Nanobody substitutions against a Mucilaginibacter response regulator

A lone lysine, with a charged tip on a long hydrocarbon stem, stands beside a patch of leucines and isoleucines on the target, a response regulator transcription factor from Mucilaginibacter. The binder facing this site is a nanobody. All structures and binding effects described here are computed predictions, and none has been measured.

Target sequence: MGKHIVLIEDEADILDSTTLLLEHAGFRVSGFKAFTTLEEIVALQPDCFLLDENLPGISGHIMCILFKSKPPTKDIPVVLISANPAIKQMAAIGEADAYVGKPFEIRELIDVLTRVMV

Starting nanobody: DVQLVESGGGLVQAGGSLRLSCAASGFTISDSYLYWGRQAPGKGREWVSFIFVSTGKTAYASSVKGRFTISRDNAKNTLYLQMNNLKPEDTALYYCAKIGDDDWSESSFSWGQGTQVTVSS

This is the structural model for those sequences.
Amino acid sequence: MGKHIVLIEDEADILDSTTLLLEHAGFRVSGFKAFTTLEEIVALQPDCFLLDENLPGISGHIMCILFKSKPPTKDIPVVLISANPAIKQMAAIGEADAYVGKPFEIRELIDVLTRVMV
Amino acid sequence: DVQLVESGGGLVQAGGSLRLSCAASGFTISDSYLYWGRQAPGKGREWVSFIFVSTGKTAYASSVKGRFTISRDNAKNTLYLQMNNLKPEDTALYYCAKIGDDDWSESSFSWGQGTQVTVSS
């Protein structure tokens, strides 16, 4: 039984391709183009959040702060993805567990996800 | 009924200071996630500073760290941004925003109309 990744990415082609690659690697993936309610997110029983930094209405690292502030999600690892060269600073501000720069190799993403979920 | 009203903007020379205020109504800021953002002419929105009011946890964009300070007065239900050593690149419309408590869809966010800051020379 593979770990469950909740992936939030507003670019449909990136969302679809990343989902397929992670599923091939043995993860279960629930993909979304935007954030929803805390109740809906918790119902998915995620093992890790994978968040694009540039999302509709809010930055991924700010949402990471929100996840870390809520009891049902505070202990779930968060990985940020961004093309922004300041991704390391954004991840530190959000207290994200890791970050991956765009463009990324799928092996790099898999290694990061495996590390944060141990 | 959630409303955020910014004030305190204006024209200032480089090196100067301004203090922005964000008066909140329709909710109590003491348990809220609030932030200041800005939008320069012809550019996208940029976050500036964040506060989770109940814990006092703050964060700053690297471009303003050490120069800007976010604070609040819970009794006045007001958020502040103290801006020191202003630079021409700080010229922007500054706005405050409230993030939803348990609904994080884009439509649940509340935004102020903003206050203009213009830094000359």

Numbering runs sequentially along each chain and follows no antibody scheme. In the starting model, that lysine, Lys70, meets Asp101, Asp102 and Trp104 of the nanobody's third binding loop, CDR3. The other loops, CDR1 and CDR2, lie against the target helix carrying Ile62, Ile65, Leu66 and Ser69.

Variant 1. Changing tryptophan 104 to serine in CDR3 is expected to reduce affinity relative to the starting design. The tryptophan lies among the target's Leu38, Ile41, Met63, Leu66, Phe67 and Lys70, and forms a backbone hydrogen bond with Thr36. With serine, the complex cannot be modelled reliably, probably because a small polar group leaves this greasy pocket empty.

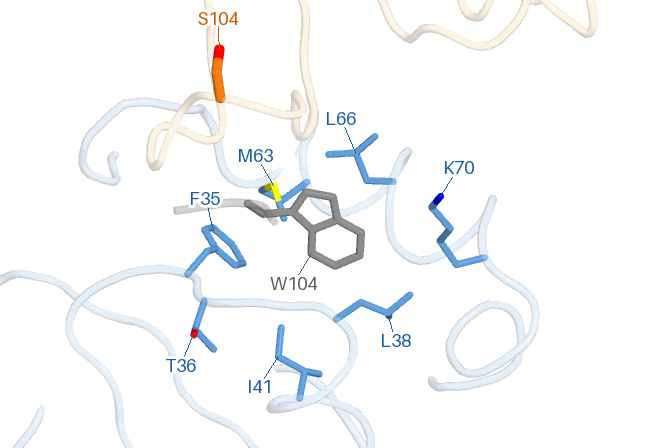
Tryptophan 104 (gray) to serine (orange), laid onto the earlier pose, with target residues in blue, including Leu38, Met63, Leu66 and Lys70. Here and below, any dashes link polar atoms that lie close in one sampled model; the text counts only contacts that most of the models share.

Variant 2. Aspartate 103 to histidine, also in CDR3, ranks worse. The aspartate rests against the target's Thr37, whereas the histidine variant has no dependable placement. The loop may prefer a short or acidic side chain here, though that contact does not establish why.

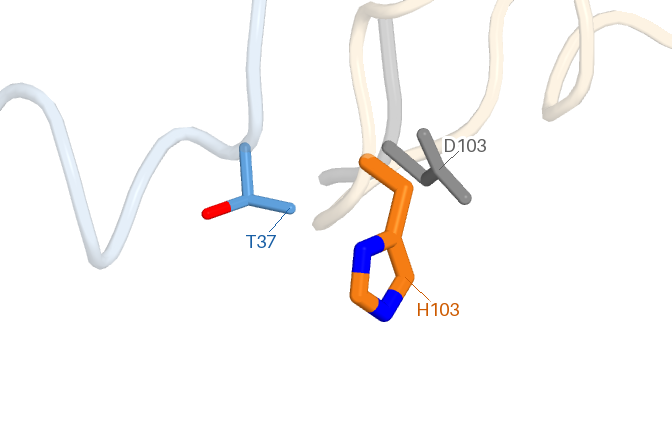
Aspartate 103 to histidine, with the target's Thr37.

Variant 3. Phenylalanine 50 to tyrosine in CDR2 leaves predicted affinity about the same. Both rings lie against the target's Ile62 and Ile65, and tyrosine also reaches Ile93. The binder's Phe52 and Trp111 pick up the target's Ile65 and Gly57, respectively. These extra contacts bring no clear benefit, so phenylalanine stays.

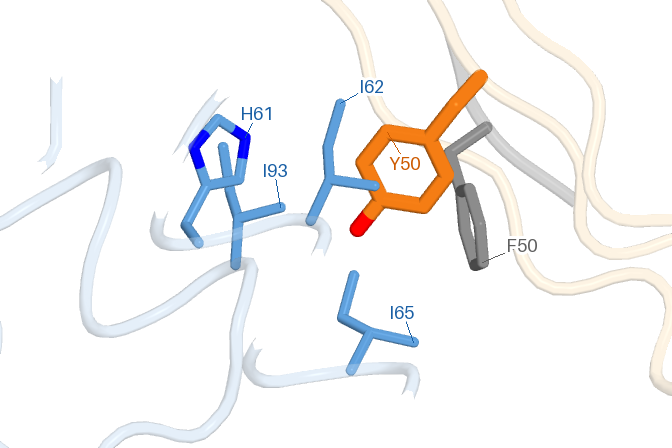
Phenylalanine 50 to tyrosine, with the target's His61, Ile62, Ile65 and Ile93.

Variant 4. With isoleucine 99 to arginine in CDR3, the modelled interaction gets weaker. Isoleucine makes hydrophobic contact with the target's Ile58 and Leu66, and the arginine variant finds no convincing binding arrangement. Placing a charge among these nonpolar side chains is probably costly.

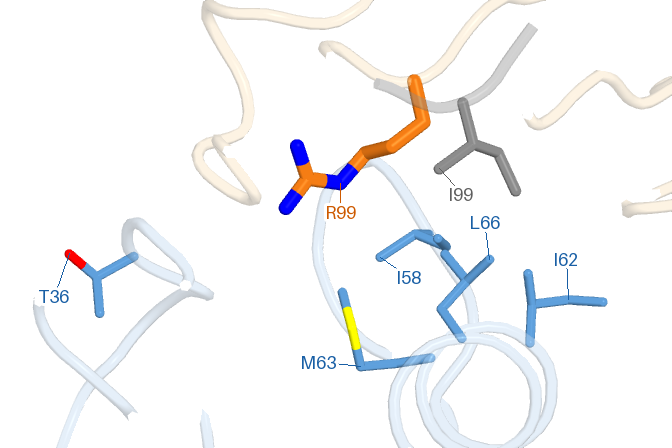
Isoleucine 99 to arginine, with target residues including Ile58, Ile62 and Leu66.

Variant 5. Isoleucine 99 to phenylalanine is expected to give a weaker binder. Although the ring is hydrophobic, like the target's Ile58 and Leu66, the modelled complex is again uncertain. Together with the arginine result, this suggests limited room at position 99. The starting sequence remains the best design so far.

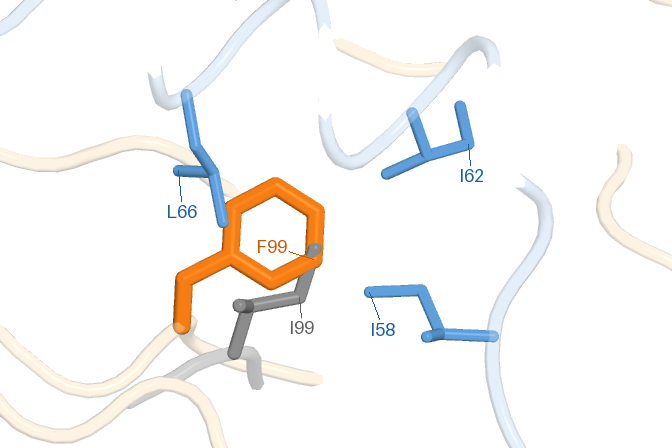
Isoleucine 99 to phenylalanine, with the target's Ile58, Ile62 and Leu66.

Variant 6. Phenylalanine 109 to tyrosine in CDR3 is expected to enhance affinity and is carried forward. Phenylalanine grazes the target's Gly57 and Ile58, and tyrosine only brushes Ile58. Elsewhere, the binder's Tyr33, Tyr35 and Phe50 gain contact with the target's Lys70, Ile58 and Leu66, respectively. The binder's Ile99 loses the target's Leu66, while Trp104 loses the target's Ile41 and its backbone bond to Thr36. The benefit may come from this resettling of the interface.

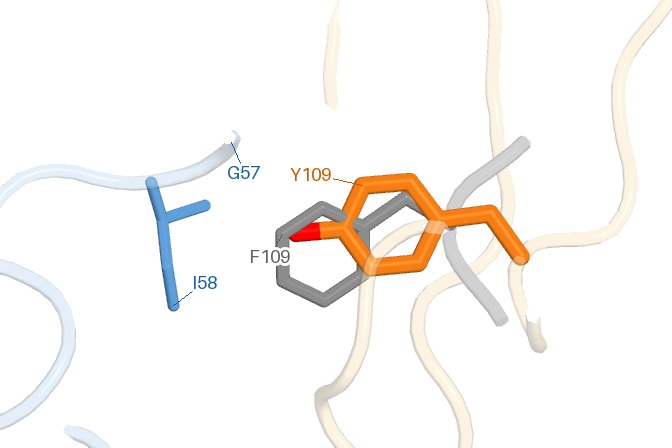
Phenylalanine 109 to tyrosine, with the target's Gly57 and Ile58.

Variant 7. Phenylalanine 52 to tyrosine in CDR2, together with serine 105 to isoleucine in CDR3, ranks better, and both are kept. Either ring at 52 leans on the target's Ser69. At 105, serine only skims the target's Phe35, while isoleucine settles against Thr36. That added packing could help, but the effects of the two substitutions cannot be separated.

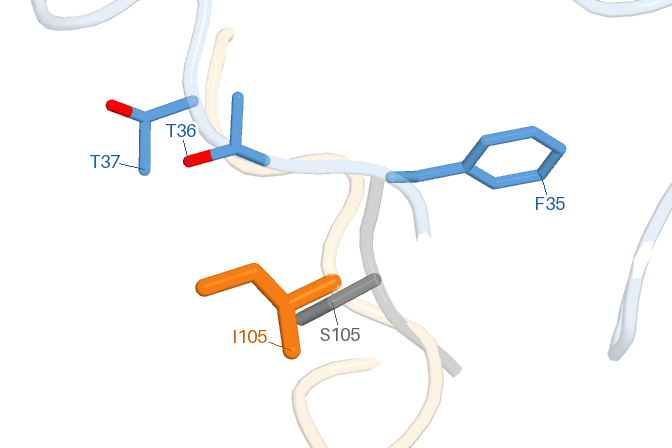
Serine 105 to isoleucine, with the target's Phe35, Thr36 and Thr37.

Variant 8. Aspartate 102 to methionine in CDR3 is expected to reduce affinity sharply. Methionine keeps the backbone hydrogen bond and packing with the target's Leu38, but the salt bridge to Lys70 disappears with nothing in its place. The binder's Ile99 also loses the target's Ile58. Either loss could contribute.

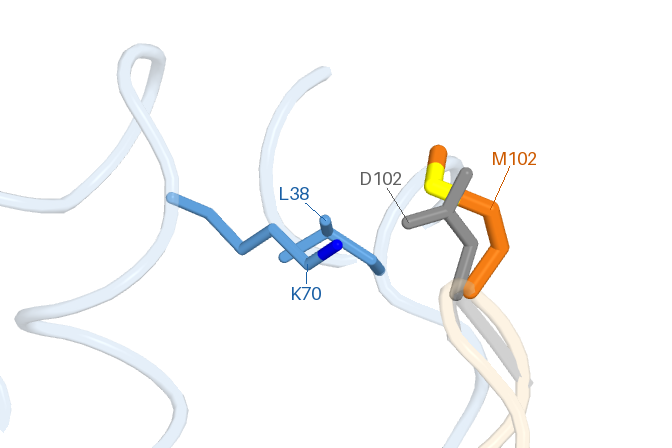
Aspartate 102 to methionine, with the target's Leu38 and Lys70.

Variant 9. Tryptophan 104 to lysine ranks far worse. In the best design so far, the indole ring nestles among the target's Leu38, Met63, Leu66, Phe67 and Lys70. With lysine, no trustworthy complex emerges. A flexible chain probably fills this pocket poorly, and it would bring a positive charge near the target's own lysine.

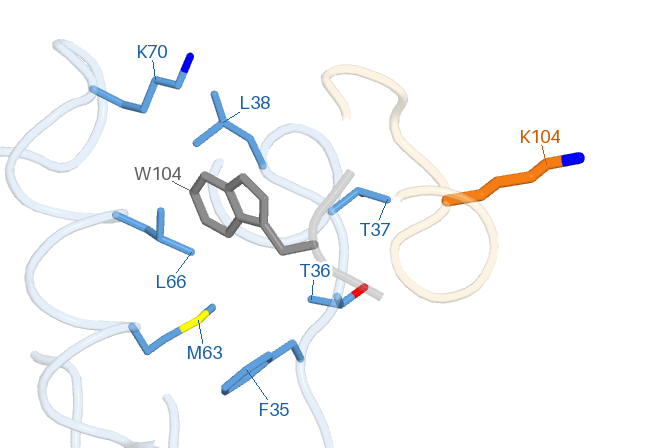
Tryptophan 104 to lysine, laid onto the earlier pose, with target residues including Leu38, Met63, Leu66 and Lys70.

Variant 10. Changing tryptophan 104 to phenylalanine makes the modelled interaction much weaker. The smaller ring still meets the target's Met63, Leu66 and Lys70 but loses Leu38 and Phe67. The binder's Asp102 also gives up its packing against Leu38. Aromatic character alone seems insufficient, and all three replacements point to a need for the full indole.

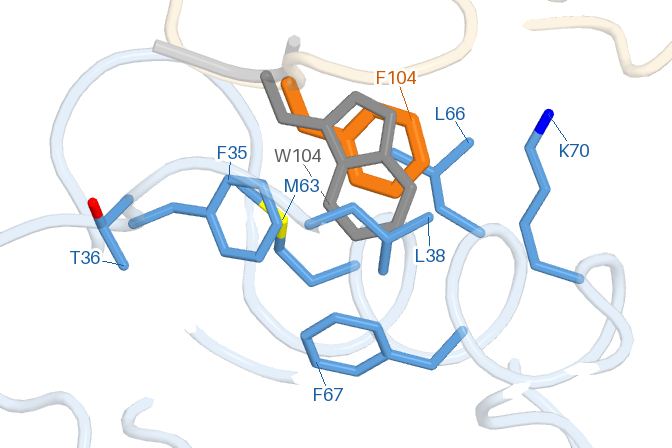
Tryptophan 104 to phenylalanine, with target residues including Leu38, Met63, Leu66, Phe67 and Lys70.

Variant 11. Tyrosine 52 to isoleucine in CDR2 is expected to give a far weaker binder. Tyrosine lies against the target's Ser69, while the isoleucine variant cannot be placed with confidence. Since phenylalanine also makes this contact, a flat ring may suit the spot better than a branched side chain.

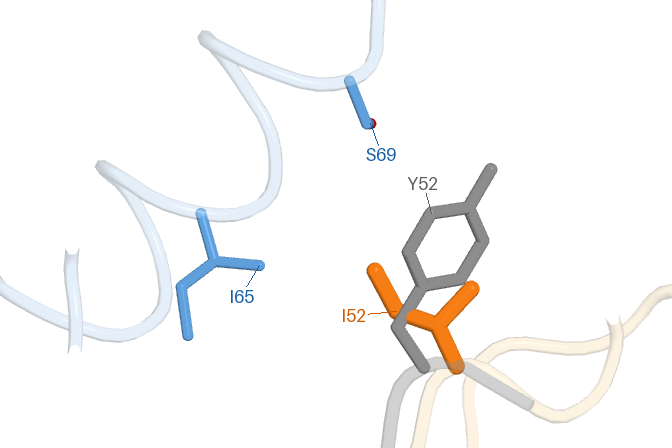
Tyrosine 52 to isoleucine, with the target's Ile65 and Ser69.

Variant 12. With isoleucine 105 to arginine in CDR3, the modelled interaction gets stronger, and arginine joins the best design so far. Both residues touch the target's Thr36, and no new salt bridge appears, so the contacts do not explain the gain. A flexible chain with a polar tip may simply suit this threonine-bearing loop.

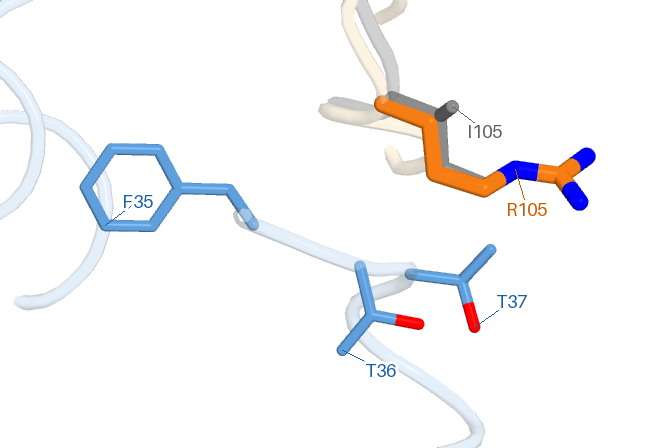
Isoleucine 105 to arginine, with the target's Phe35, Thr36 and Thr37.

Variant 13. Arginine 105 to tyrosine is expected to reduce affinity greatly. Arginine lies along the target's Thr36, but with tyrosine the binding arrangement becomes uncertain. Because both isoleucine and arginine are accommodated, the broad, rigid ring is a likelier problem than the loss of charge alone.

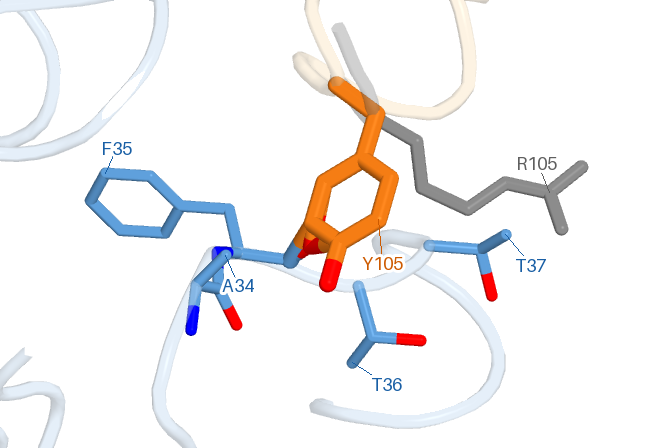
Arginine 105 to tyrosine, with the target's Ala34, Phe35, Thr36 and Thr37.

Variant 14. Aspartate 102 to tyrosine ranks about the same, and aspartate is retained. Tyrosine preserves the backbone bond and packing with the target's Leu38, and it lies against Lys70 in place of the salt bridge. Read alongside methionine, this suggests that engaging the lysine matters more than carrying a negative charge.

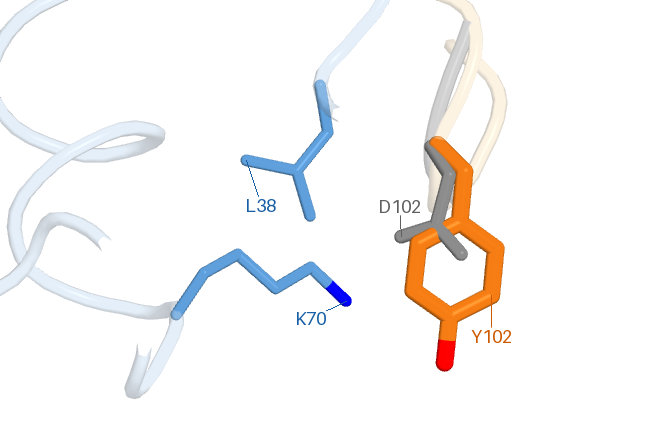
Aspartate 102 to tyrosine, with the target's Leu38 and Lys70.

Variant 15. Arginine 105 to valine, combined with glutamate 106 to histidine in CDR3, ranks far worse. Beforehand, arginine contacts the target's Thr36 and glutamate its Gly57. Afterwards, the model offers no reliable complex. Disturbing contacts with two target loops at once may be responsible, but neither substitution can be singled out.

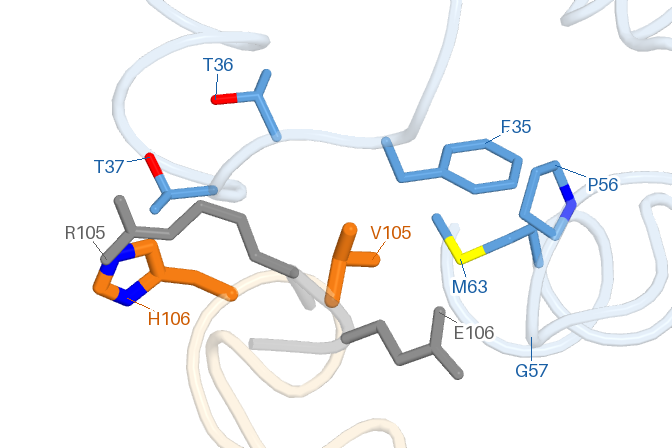
Arginine 105 to valine and glutamate 106 to histidine, with target residues including Thr36, Thr37, Pro56 and Gly57.

Variant 16. Threonine 58 to tyrosine in CDR2 leaves the modelled interaction essentially unchanged and is not adopted. Either side chain makes only glancing contact with the target's Ile93, so the larger ring apparently finds nothing more to hold.

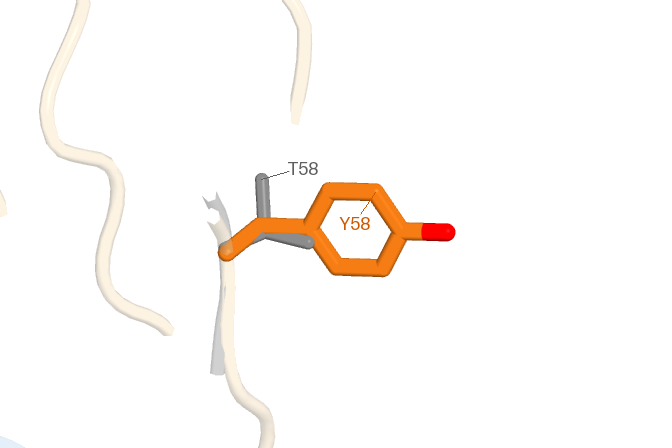
Threonine 58 to tyrosine, with no target residue close enough to be drawn.

Variant 17. Tyrosine 109 to isoleucine in CDR3 ranks about level with the best design so far, so tyrosine stays. The faint contact with the target's Ile58 fades, while the binder's Trp104 regains the target's Ile41. This suggests that the earlier gain at 109 does not depend on a specific bond from the tyrosine hydroxyl.

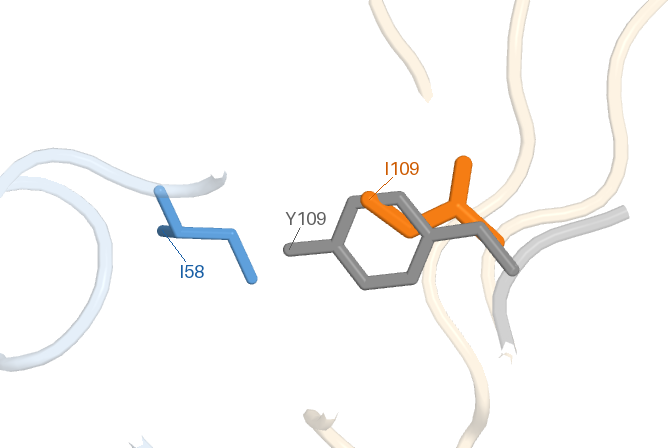
Tyrosine 109 to isoleucine, with the target's Ile58.

Variant 18. Tyrosine 35 to leucine in CDR1 is expected to give a stronger binder and is kept. Tyrosine presses against the target's Ile58, which leucine hardly reaches. Meanwhile, Trp47 in the binder's framework gains a hydrogen bond to the target's Ser59. The smaller side chain may let the neighbouring surfaces settle together.

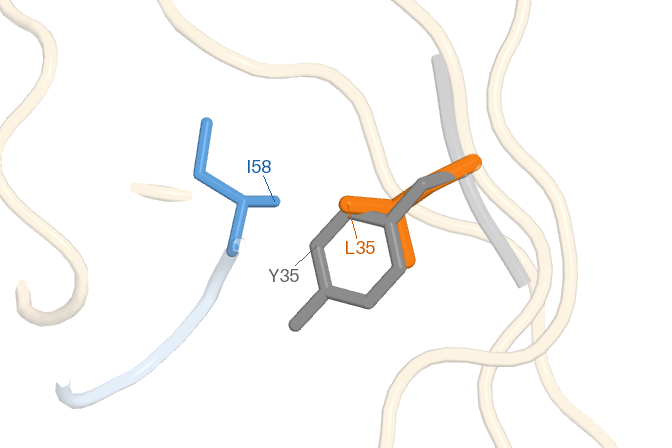
Tyrosine 35 to leucine, with the target's Ile58.

Variant 18 is the best design overall. It ranks far better than the start, and its interface is predicted with confidence. Its net substitutions are tyrosine 35 to leucine, phenylalanine 52 to tyrosine, serine 105 to arginine and phenylalanine 109 to tyrosine.

Final nanobody: DVQLVESGGGLVQAGGSLRLSCAASGFTISDSYLLWGRQAPGKGREWVSFIYVSTGKTAYASSVKGRFTISRDNAKNTLYLQMNNLKPEDTALYYCAKIGDDDWRESSYSWGQGTQVTVSS

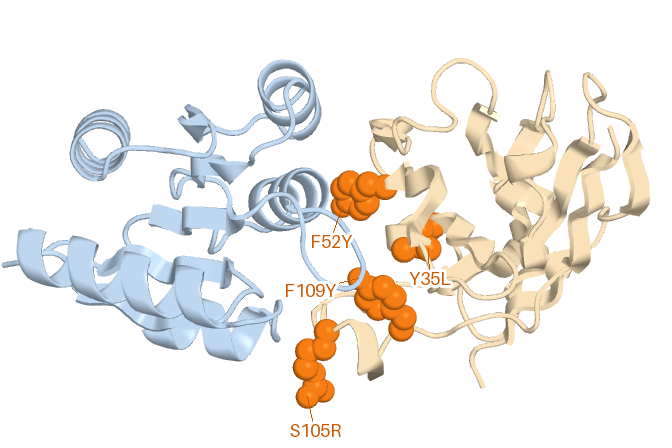
The whole final complex, with the target pale blue, the binder pale orange and the side chains that differ from the start as orange spheres.

Against this target, the predictions favor a CDR3 built around Trp104, whose indole ends up among the target's Phe35, Leu38, Leu66, Phe67 and Lys70. Binder position 102 does best with a side chain that engages Lys70, either aspartate or tyrosine, while its backbone bonds to Leu38. The models also favor isoleucine at 99 against the target's Ile58, aspartate at 103 against Thr37, and arginine at 105 along Thr36 and Thr37. The binder's Glu106, never changed alone, hydrogen bonds to the backbone of the target's Gly57.

Along the target helix, the modelled interface rests on the binder's aromatic Tyr33, Trp47, Phe50 and Tyr52, with tyrosine serving about equally at 50. The binder's Lys57 adds a salt bridge to the target's Glu95, although positions 33, 47 and 57 are untested. Leucine is favored over tyrosine at binder position 35, and tyrosine or isoleucine suits 109.

The predictions argue against serine, lysine or even phenylalanine at 104, bulkier residues at 99, methionine at 102, histidine at 103, tyrosine at 105, isoleucine at 52, and the pairing of valine at 105 with histidine at 106. Fit appears to count for more than added contact, since a variant that touches more of the target need not rank better.